# Binding a YopX-like Protein: A Walk Along the Interface

The target is a YopX-like protein from an unclassified member of the Caudoviricetes, and the sequence shown may be only one domain of it. The binder is a small helical protein of 89 residues.

Target sequence: MRQTEFRGWCDRDDEWRYGYYVTDGKVHEIMTHIEDCVMYASQVDIESIGQFTAVLDKDGTKIFEGDKVESYHFTDTKGKHHFINHIVTWSDKFNGWFMQGEYDTTGEDGSIQLWVYMRTNRHSAKVVGNIHQ

Starting binder sequence: GPSFEEFEEDVLELLREVLGDDDTSIEQALDFLRRYAEAISDGDDTSEIVAELIEYLEDDLGTSPAKIEIVLEIFRAFRFNLAFFDFDD

Every structure and every outcome described here was computed, not measured, so experiments might tell a different story.

## Helix 4 beside W115 and H73

The first round used the starting design as its template, the version each new variant is built from and compared with. It made three substitutions: V to I at position 50, F to L at position 80 and D to A at position 88. The variant was far inferior by the score, so the template stayed as it was. V50, on the binder's helix 3, and D88, in its C-terminal tail, had no lasting contact with the target before or after the change. F80, at the end of helix 4, had only brushed the target's Y72, H73 and N121. In its place, L80 formed a hydrogen bond to H73 through its own backbone and lay against H86. Those look like gains, so the contacts do not explain the drop.

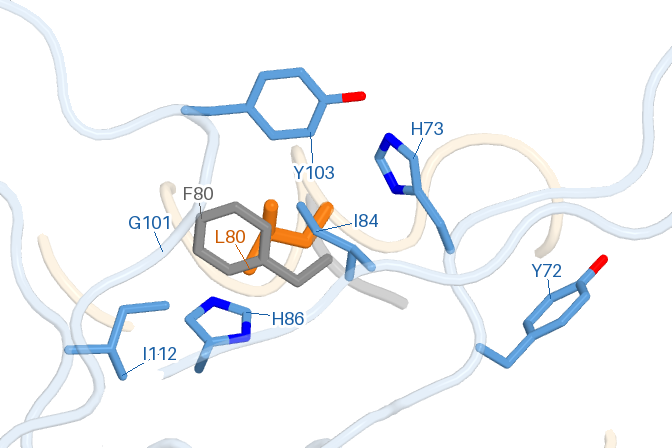
F to L at position 80, with the old side chain in gray, the new one in orange and target residues, including Y72, H73 and H86, in blue. Here and below, any dashes link polar atoms that lie close in one sampled model; the text goes by what most predictions agree on, which may be fewer bonds.

The second round substituted I to A at position 70 and F to I at position 80. This was expected to hurt binding badly, and the template was kept. I70, midway along helix 4, had rested against the target's W115, while F80 had made only its light contacts. The model found no dependable placement for the variant, so its new contacts cannot be read. Alanine is smaller than isoleucine and offers W115 less nonpolar surface, which may have mattered, but the change at position 80 could also have contributed.

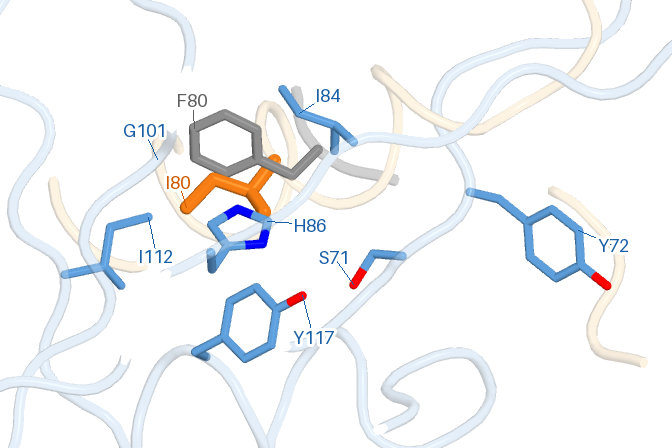
F to I at position 80, laid onto the earlier design's pose, near the target's Y72, I84, H86 and I112.

## Helix 1, helix 4 and the loop beyond

Round three paired E to D at position 6 with I to M at position 40. The modelled interface was essentially unchanged in quality, and the template stayed in place. On helix 1, E6 had hydrogen-bonded to the target's H123 and lain against it; D6 kept neither contact. Aspartate carries the same charge on a shorter side chain, so it may not have reached. Position 40, on helix 2, had no lasting target contact with either residue. Elsewhere, the binder's F80 gained a contact with the target's F74, which may or may not have offset the loss at H123.

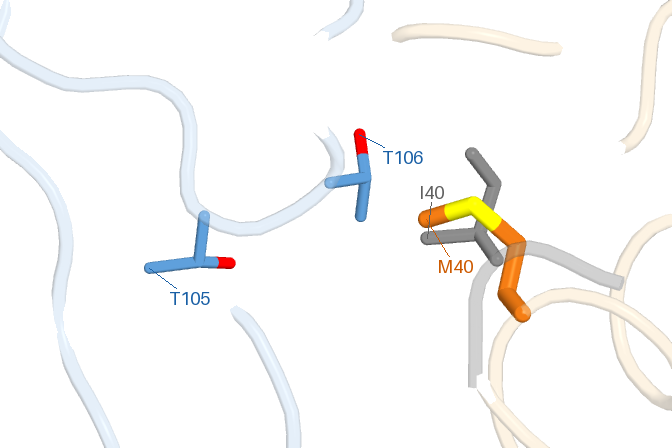
I to M at position 40, with the target's T105 and T106.

Round four brought E to M at position 73, N to T at position 81 and A to P at position 83. The variant was inferior by a wide margin, and the template was retained. E73, on helix 4, had been the busiest of the three: it lay against the target's I112, Q113 and V116 and hydrogen-bonded to Q113. In the loop beyond, N81 had grazed Y72 and A83 had grazed T75. The variant's predicted placement was too uncertain to interpret. Methionine lacks glutamate's charge and could not replace its hydrogen bond to Q113, a possible part of the loss, though the two loop changes remain confounded with it.

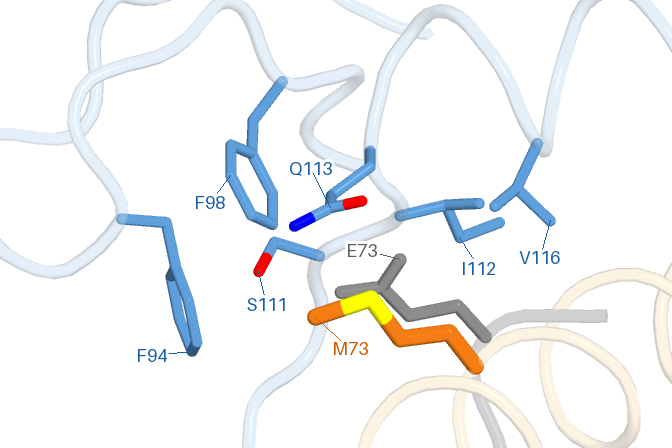
E to M at position 73, beside the target's I112, Q113 and V116.

In round five, the substitutions were E to G at position 17 and L to F at position 82. The modelled interface deteriorated sharply, so neither was carried forward. E17, on helix 1, had formed a salt bridge with the target's R119, whereas L82, in the loop after helix 4, had touched F74 only lightly. Again the model could not settle on a trustworthy arrangement. Glycine has no side chain with which to pair with R119, which may account for some of the damage; the share due to L82F is unknown.

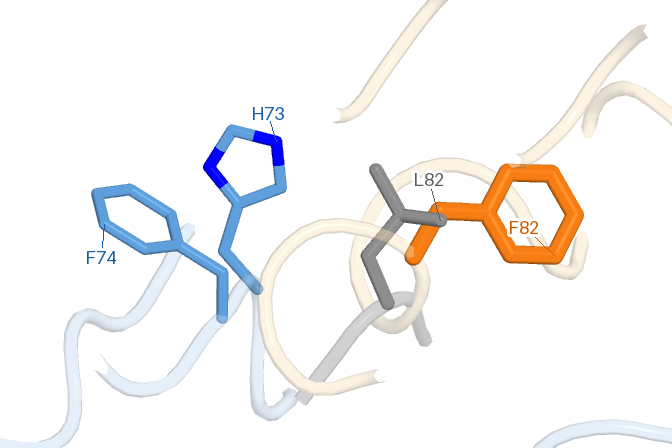
L to F at position 82, laid onto the earlier design's pose, near the target's H73 and F74.

## The charged side of helix 4 and the C-terminal tail

Round six combined L to R at position 12, R to K at position 76 and F to L at position 80. It was far superior by the score, and the variant became the new template with all three substitutions. Position 12, on helix 1, had no lasting target contact before or after. K76 preserved what R76 had done on helix 4, hydrogen-bonding to the backbone of the target's D109 and S111 and resting against I112. L80 formed a backbone hydrogen bond to H73 and sat against G110, I112 and Y117.

The binder also shifted as a whole. Its E69 gained a salt bridge with the target's K93, and its R79 gained both a salt bridge and packing with D104, while E73 lost its contact with V116. The new pairs of opposite charge may have helped. F to L at position 80 had also been present in the far inferior first variant, so it cannot simply be given the credit, and nothing here separates the three changes.

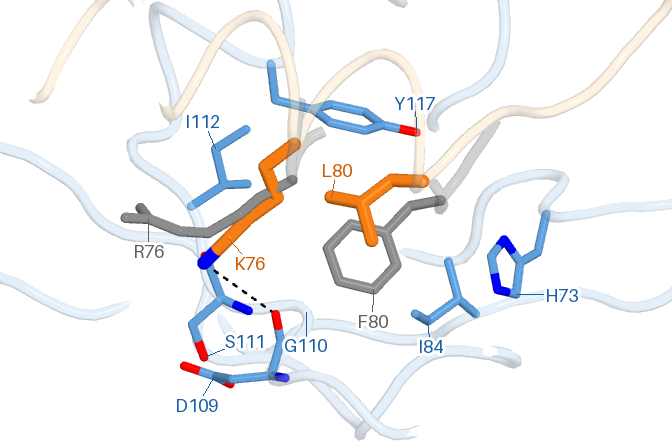
F to L at position 80 and R to K at position 76, with the target's H73, D109, S111, I112 and Y117.

Round seven tried A to I at position 83 and D to Q at position 89 on this new template. The score barely distinguished the two designs, and the template did not change. In the loop after helix 4, A83 now lay against the target's Y72, and I83 did the same. Position 89, at the very end of the chain, had no lasting contact with either residue. The unchanged contacts are consistent with a level result.

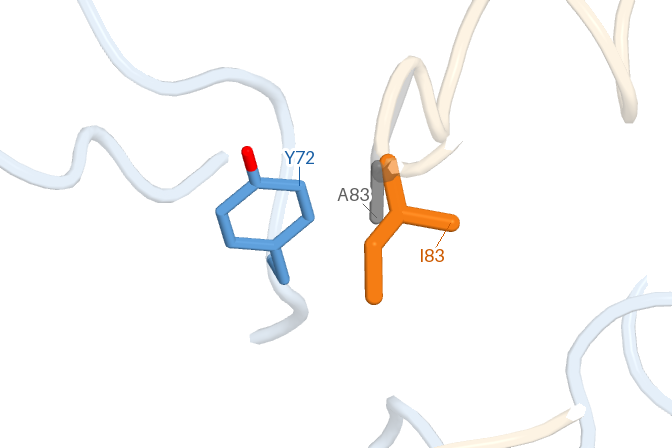
A to I at position 83, facing the target's Y72.

Round eight made three changes: E to K at position 13, E to Q at position 69 and E to Q at position 73. Together they were expected to hurt, and the template was kept. Position 13, on helix 1, merely skimmed the target's R119 in both versions. On helix 4, E69 had held a salt bridge with K93 and lain against F94; Q69 kept neither. Q73 still hydrogen-bonded to the backbone of Q113 and regained V116, but a second hydrogen bond to Q113 was gone. The binder's R79 also lost its hydrogen bond to the backbone of D109. Uncharged glutamine cannot form a salt bridge with K93, a plausible contributor among several.

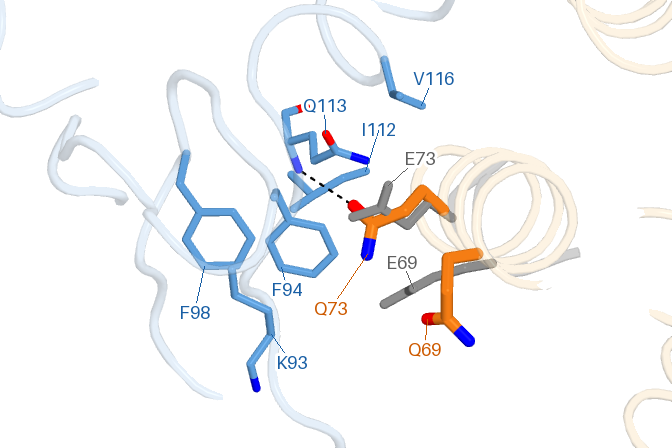
E to Q at positions 69 and 73, with the target's K93, F94, I112, Q113 and V116.

Round nine substituted D to E at position 59, F to K at position 87 and D to A at position 88. The predicted quality of the interface stayed about level, and the template was left alone. Position 59 lies on helix 3, and the other two lie in the C-terminal tail. None had a lasting target contact before or after, which fits the small effect.

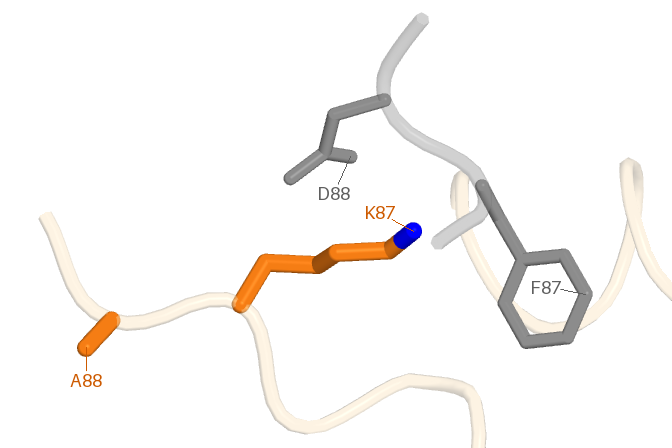
F to K at position 87 and D to A at position 88, with the old binder laid onto the new pose and no target residue close enough to be drawn.

## Residues 69 to 80 of helix 4, with their neighbours on helix 1

Round ten joined E to F at position 13, E to R at position 69 and R to G at position 79. The variant was far inferior by the score, leaving the template untouched. E13 had only skimmed the target's R119. E69 had paired with K93 and lain against F94, while R79 had formed a salt bridge with D104, hydrogen-bonded to the backbone of D109 and rested against D104, T106 and E108. No reliable arrangement emerged for the variant. Neither R69 nor G79 could keep the salt bridge of the residue it replaced, which may explain part of the loss.

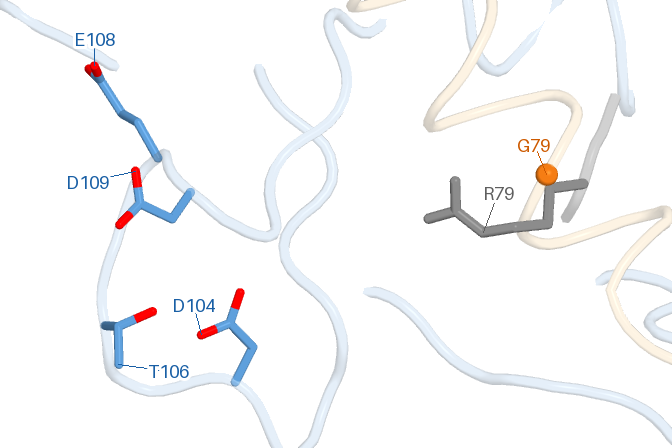
R to G at position 79, near the target's D104, T106, E108 and D109.

Round eleven introduced L to A at position 14, E to W at position 17 and A to M at position 77. This combination was expected to hurt severely, and it was set aside. On helix 1, L14 had lain against the target's W115 and R119, and E17 had formed its salt bridge with R119. On helix 4, the backbone of A77 had hydrogen-bonded to N121. The model's placement of the variant was not dependable. Tryptophan has no charge to offer R119, one possible cause, but the three changes cannot be told apart.

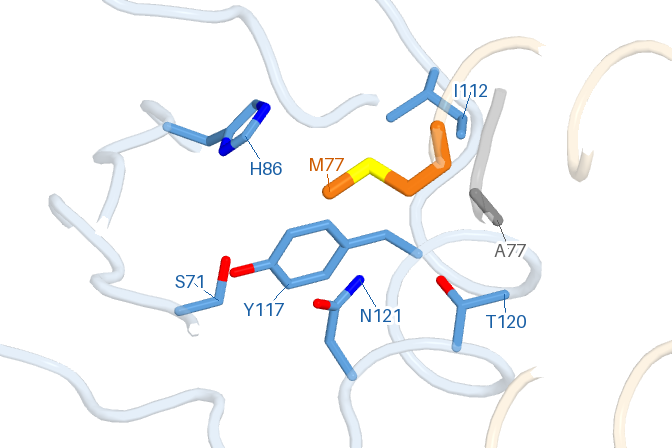
A to M at position 77, with the target's I112, Y117, T120 and N121.

Round twelve put H in place of A at position 77 and K in place of L at position 80. The modelled interface deteriorated greatly, and the template survived. A77 had supplied its backbone hydrogen bond to the target's N121. L80 had made another to H73, while resting against G110, I112 and Y117. The variant's pose was too doubtful to show what replaced them. Lysine brings a positive charge to a spot where leucine had met nonpolar I112, which may have been unfavorable; the effect of H77 is not isolated.

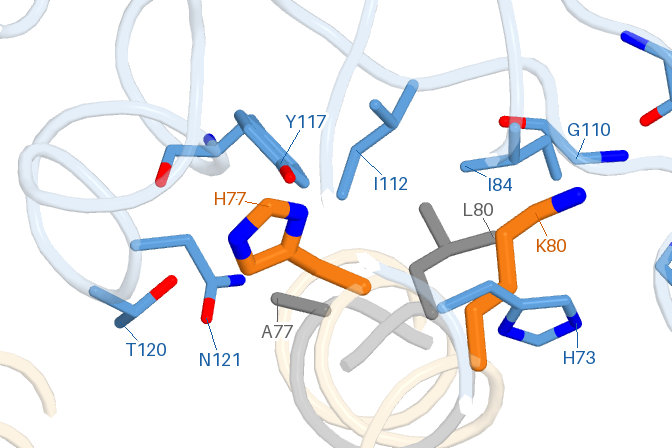
L to K at position 80 and A to H at position 77, laid onto the earlier design's pose, with the target's H73, I112, Y117 and N121.

Round thirteen changed F to Q at position 7 and A to F at position 77. By the score it was much inferior, so the template stood. F7, on helix 1, had rested against the target's T120, and A77 had kept its backbone bond to N121. The model once more gave no trustworthy pose. Phenylalanine is far larger than alanine, and crowding at position 77 may have contributed, though the loss of F7 is an equally open possibility.

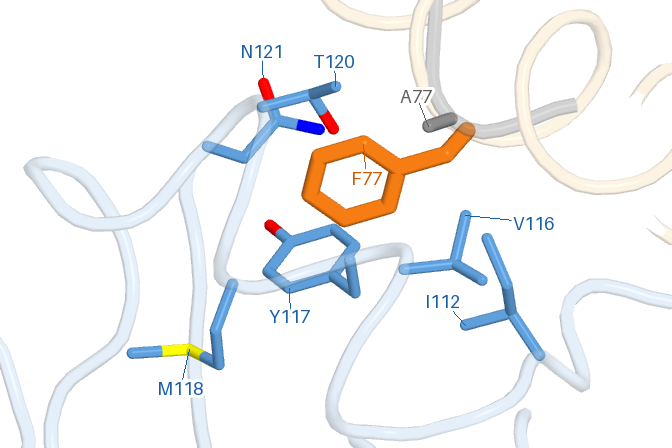
A to F at position 77, laid onto the earlier design's pose, near the target's I112, Y117, T120 and N121.

## The C-terminal tail and the middle of helix 4

Round fourteen substituted A to I at position 83 and D to L at position 86, both in the tail. The variant was superior by the score, and both changes entered the new template. I83 lay against the target's Y72, as A83 had. D86 had touched nothing lastingly, whereas L86 settled against T75. That added contact from a nonpolar side chain may have helped. A to I at position 83 had given a level result in round seven alongside a different partner, which points toward position 86 without proving it.

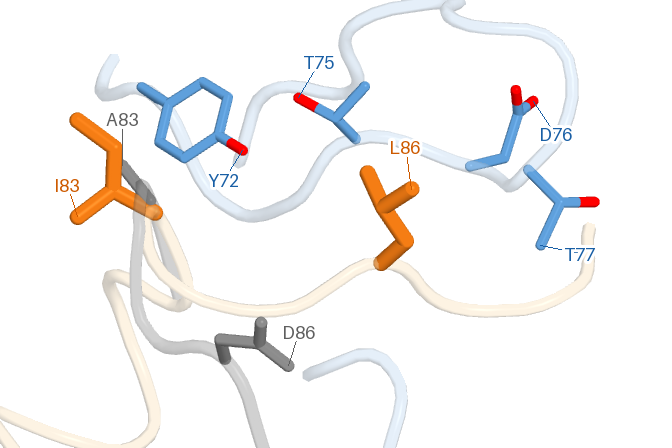
A to I at position 83 and D to L at position 86, with the target's Y72, T75, D76 and T77.

Round fifteen combined L to I at position 14, E to S at position 73 and F to K at position 87. The modelled interface deteriorated, and the template was kept. I14 held the same contacts with the target's W115 and R119 as L14. S73 kept the hydrogen bond to the backbone of Q113 and the contacts with Q113 and V116, but lost I112 and the second hydrogen bond to Q113. In the new template, F87 had lain against F74 and shared backbone hydrogen bonds with T75 and T77; K87 kept none of this.

Other contacts moved too. The binder's D10 gained T120, E69 gained F98, and K76 gained a salt bridge with D109. In exchange, E69 lost its salt bridge with K93, A77 its bond to N121 and R79 its packing against D104. Lysine lacks phenylalanine's aromatic surface for F74, a likely part of the cost. The same change had been neutral in round nine, when F87 had no lasting contact to lose.

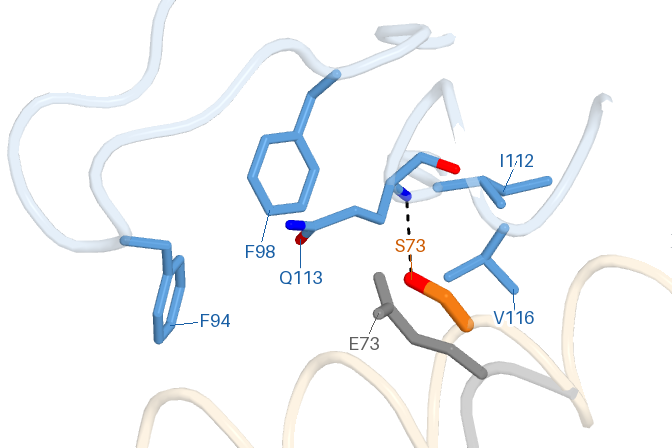
E to S at position 73, beside the target's F94, I112, Q113 and V116.

Round sixteen replaced I with S at position 70 and I with V at position 74, both on helix 4. It was expected to hurt binding greatly, and the template did not change. I70 had rested against the target's W115, and S70 had no lasting contact. Position 74 only brushed V116 in either form. The binder's R79 also lost its hydrogen bond to the backbone of D109. Serine is small and polar, a poor substitute for isoleucine against W115, and this probably contributed.

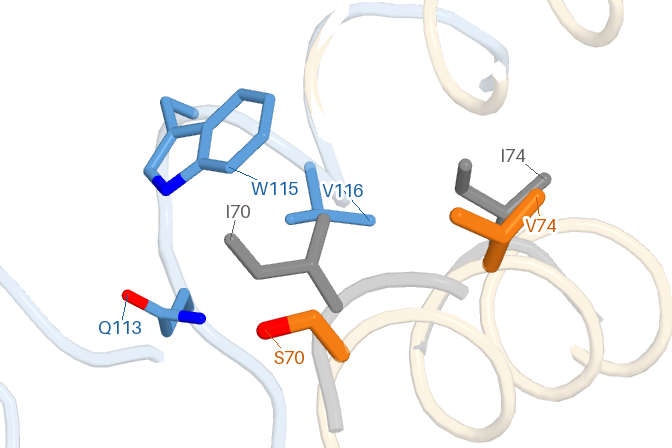
I to S at position 70 and I to V at position 74, with the target's Q113, W115 and V116.

Round seventeen placed V for A at position 77 and G for F at position 84. The variant was far inferior by the score and was not carried forward. V77 lay against the target's T120, but the backbone hydrogen bond that A77 had made to N121 was lost. Position 84, in the tail, had no lasting contact before or after. The extra bulk of valine may have disturbed the fit, though a contribution from G84 cannot be excluded.

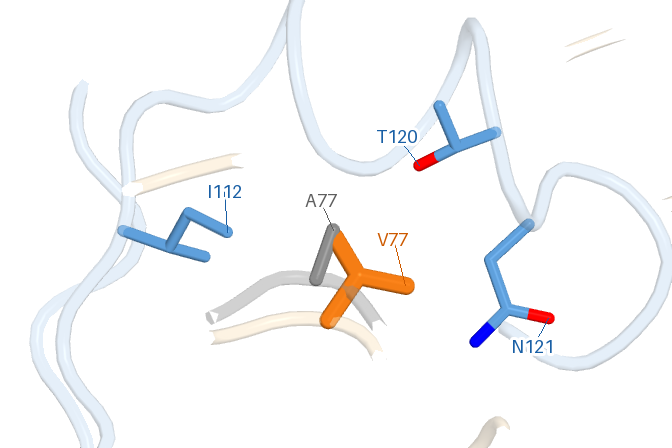
A to V at position 77, near the target's I112, T120 and N121.

## The final design

The best design overall was the template set in round fourteen. It differs from the start by L to R at position 12, R to K at position 76, F to L at position 80, A to I at position 83 and D to L at position 86. It was far superior to the starting design by the score, with a confidently modelled interface.

Final binder sequence: GPSFEEFEEDVRELLREVLGDDDTSIEQALDFLRRYAEAISDGDDTSEIVAELIEYLEDDLGTSPAKIEIVLEIFKAFRLNLIFFLFDD

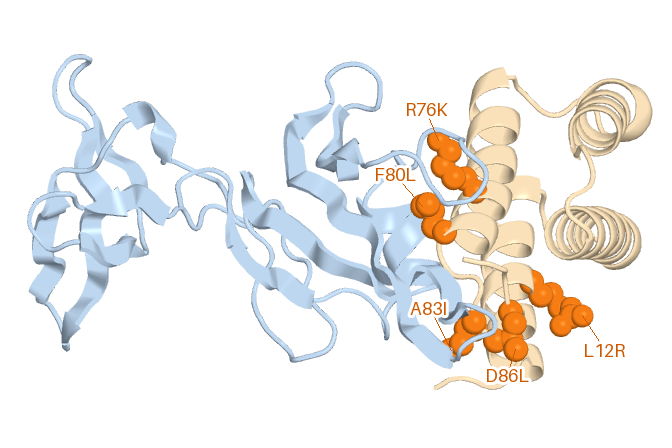
The whole final complex, with the target in pale blue, the binder in pale orange and the side chains that differ from the start as orange spheres.

## What this target wants from a binder

The predictions favor two helices and a tail working together. On helix 1, acidic residues suit the target's basic ones: E17 pairs with R119, and D10, which was never varied, pairs with R122. L14 covers W115, and isoleucine kept the same contacts there. F7 rests against T120, but its importance was tested only alongside another change.

Helix 4 carries most of the interface. Position 69 favors an acid for K93, and position 70 a sizeable nonpolar side chain for W115. Position 73 favors glutamate, which both hydrogen-bonds to Q113 and lies against I112 and V116; methionine, glutamine and serine all appeared in inferior variants. Lysine works at position 76, reaching the backbone of S111, and arginine at position 79 serves D104 and the backbone of D109. Position 77 seems to want to stay small, since methionine, histidine, phenylalanine and valine all coincided with large losses. Leucine at position 80 belongs to the best design, yet it also appeared in a failed variant, so its value may depend on its surroundings.

In the tail, nonpolar side chains at positions 82, 83, 86 and 87 meet F74, Y72 and T75, while backbone hydrogen bonds join the binder to H73, T75 and T77. The predictions advise against breaking the charge pairs, shrinking position 70 or enlarging position 77. Because nearly every change was made in company, these are best treated as well-supported suspicions to test one substitution at a time.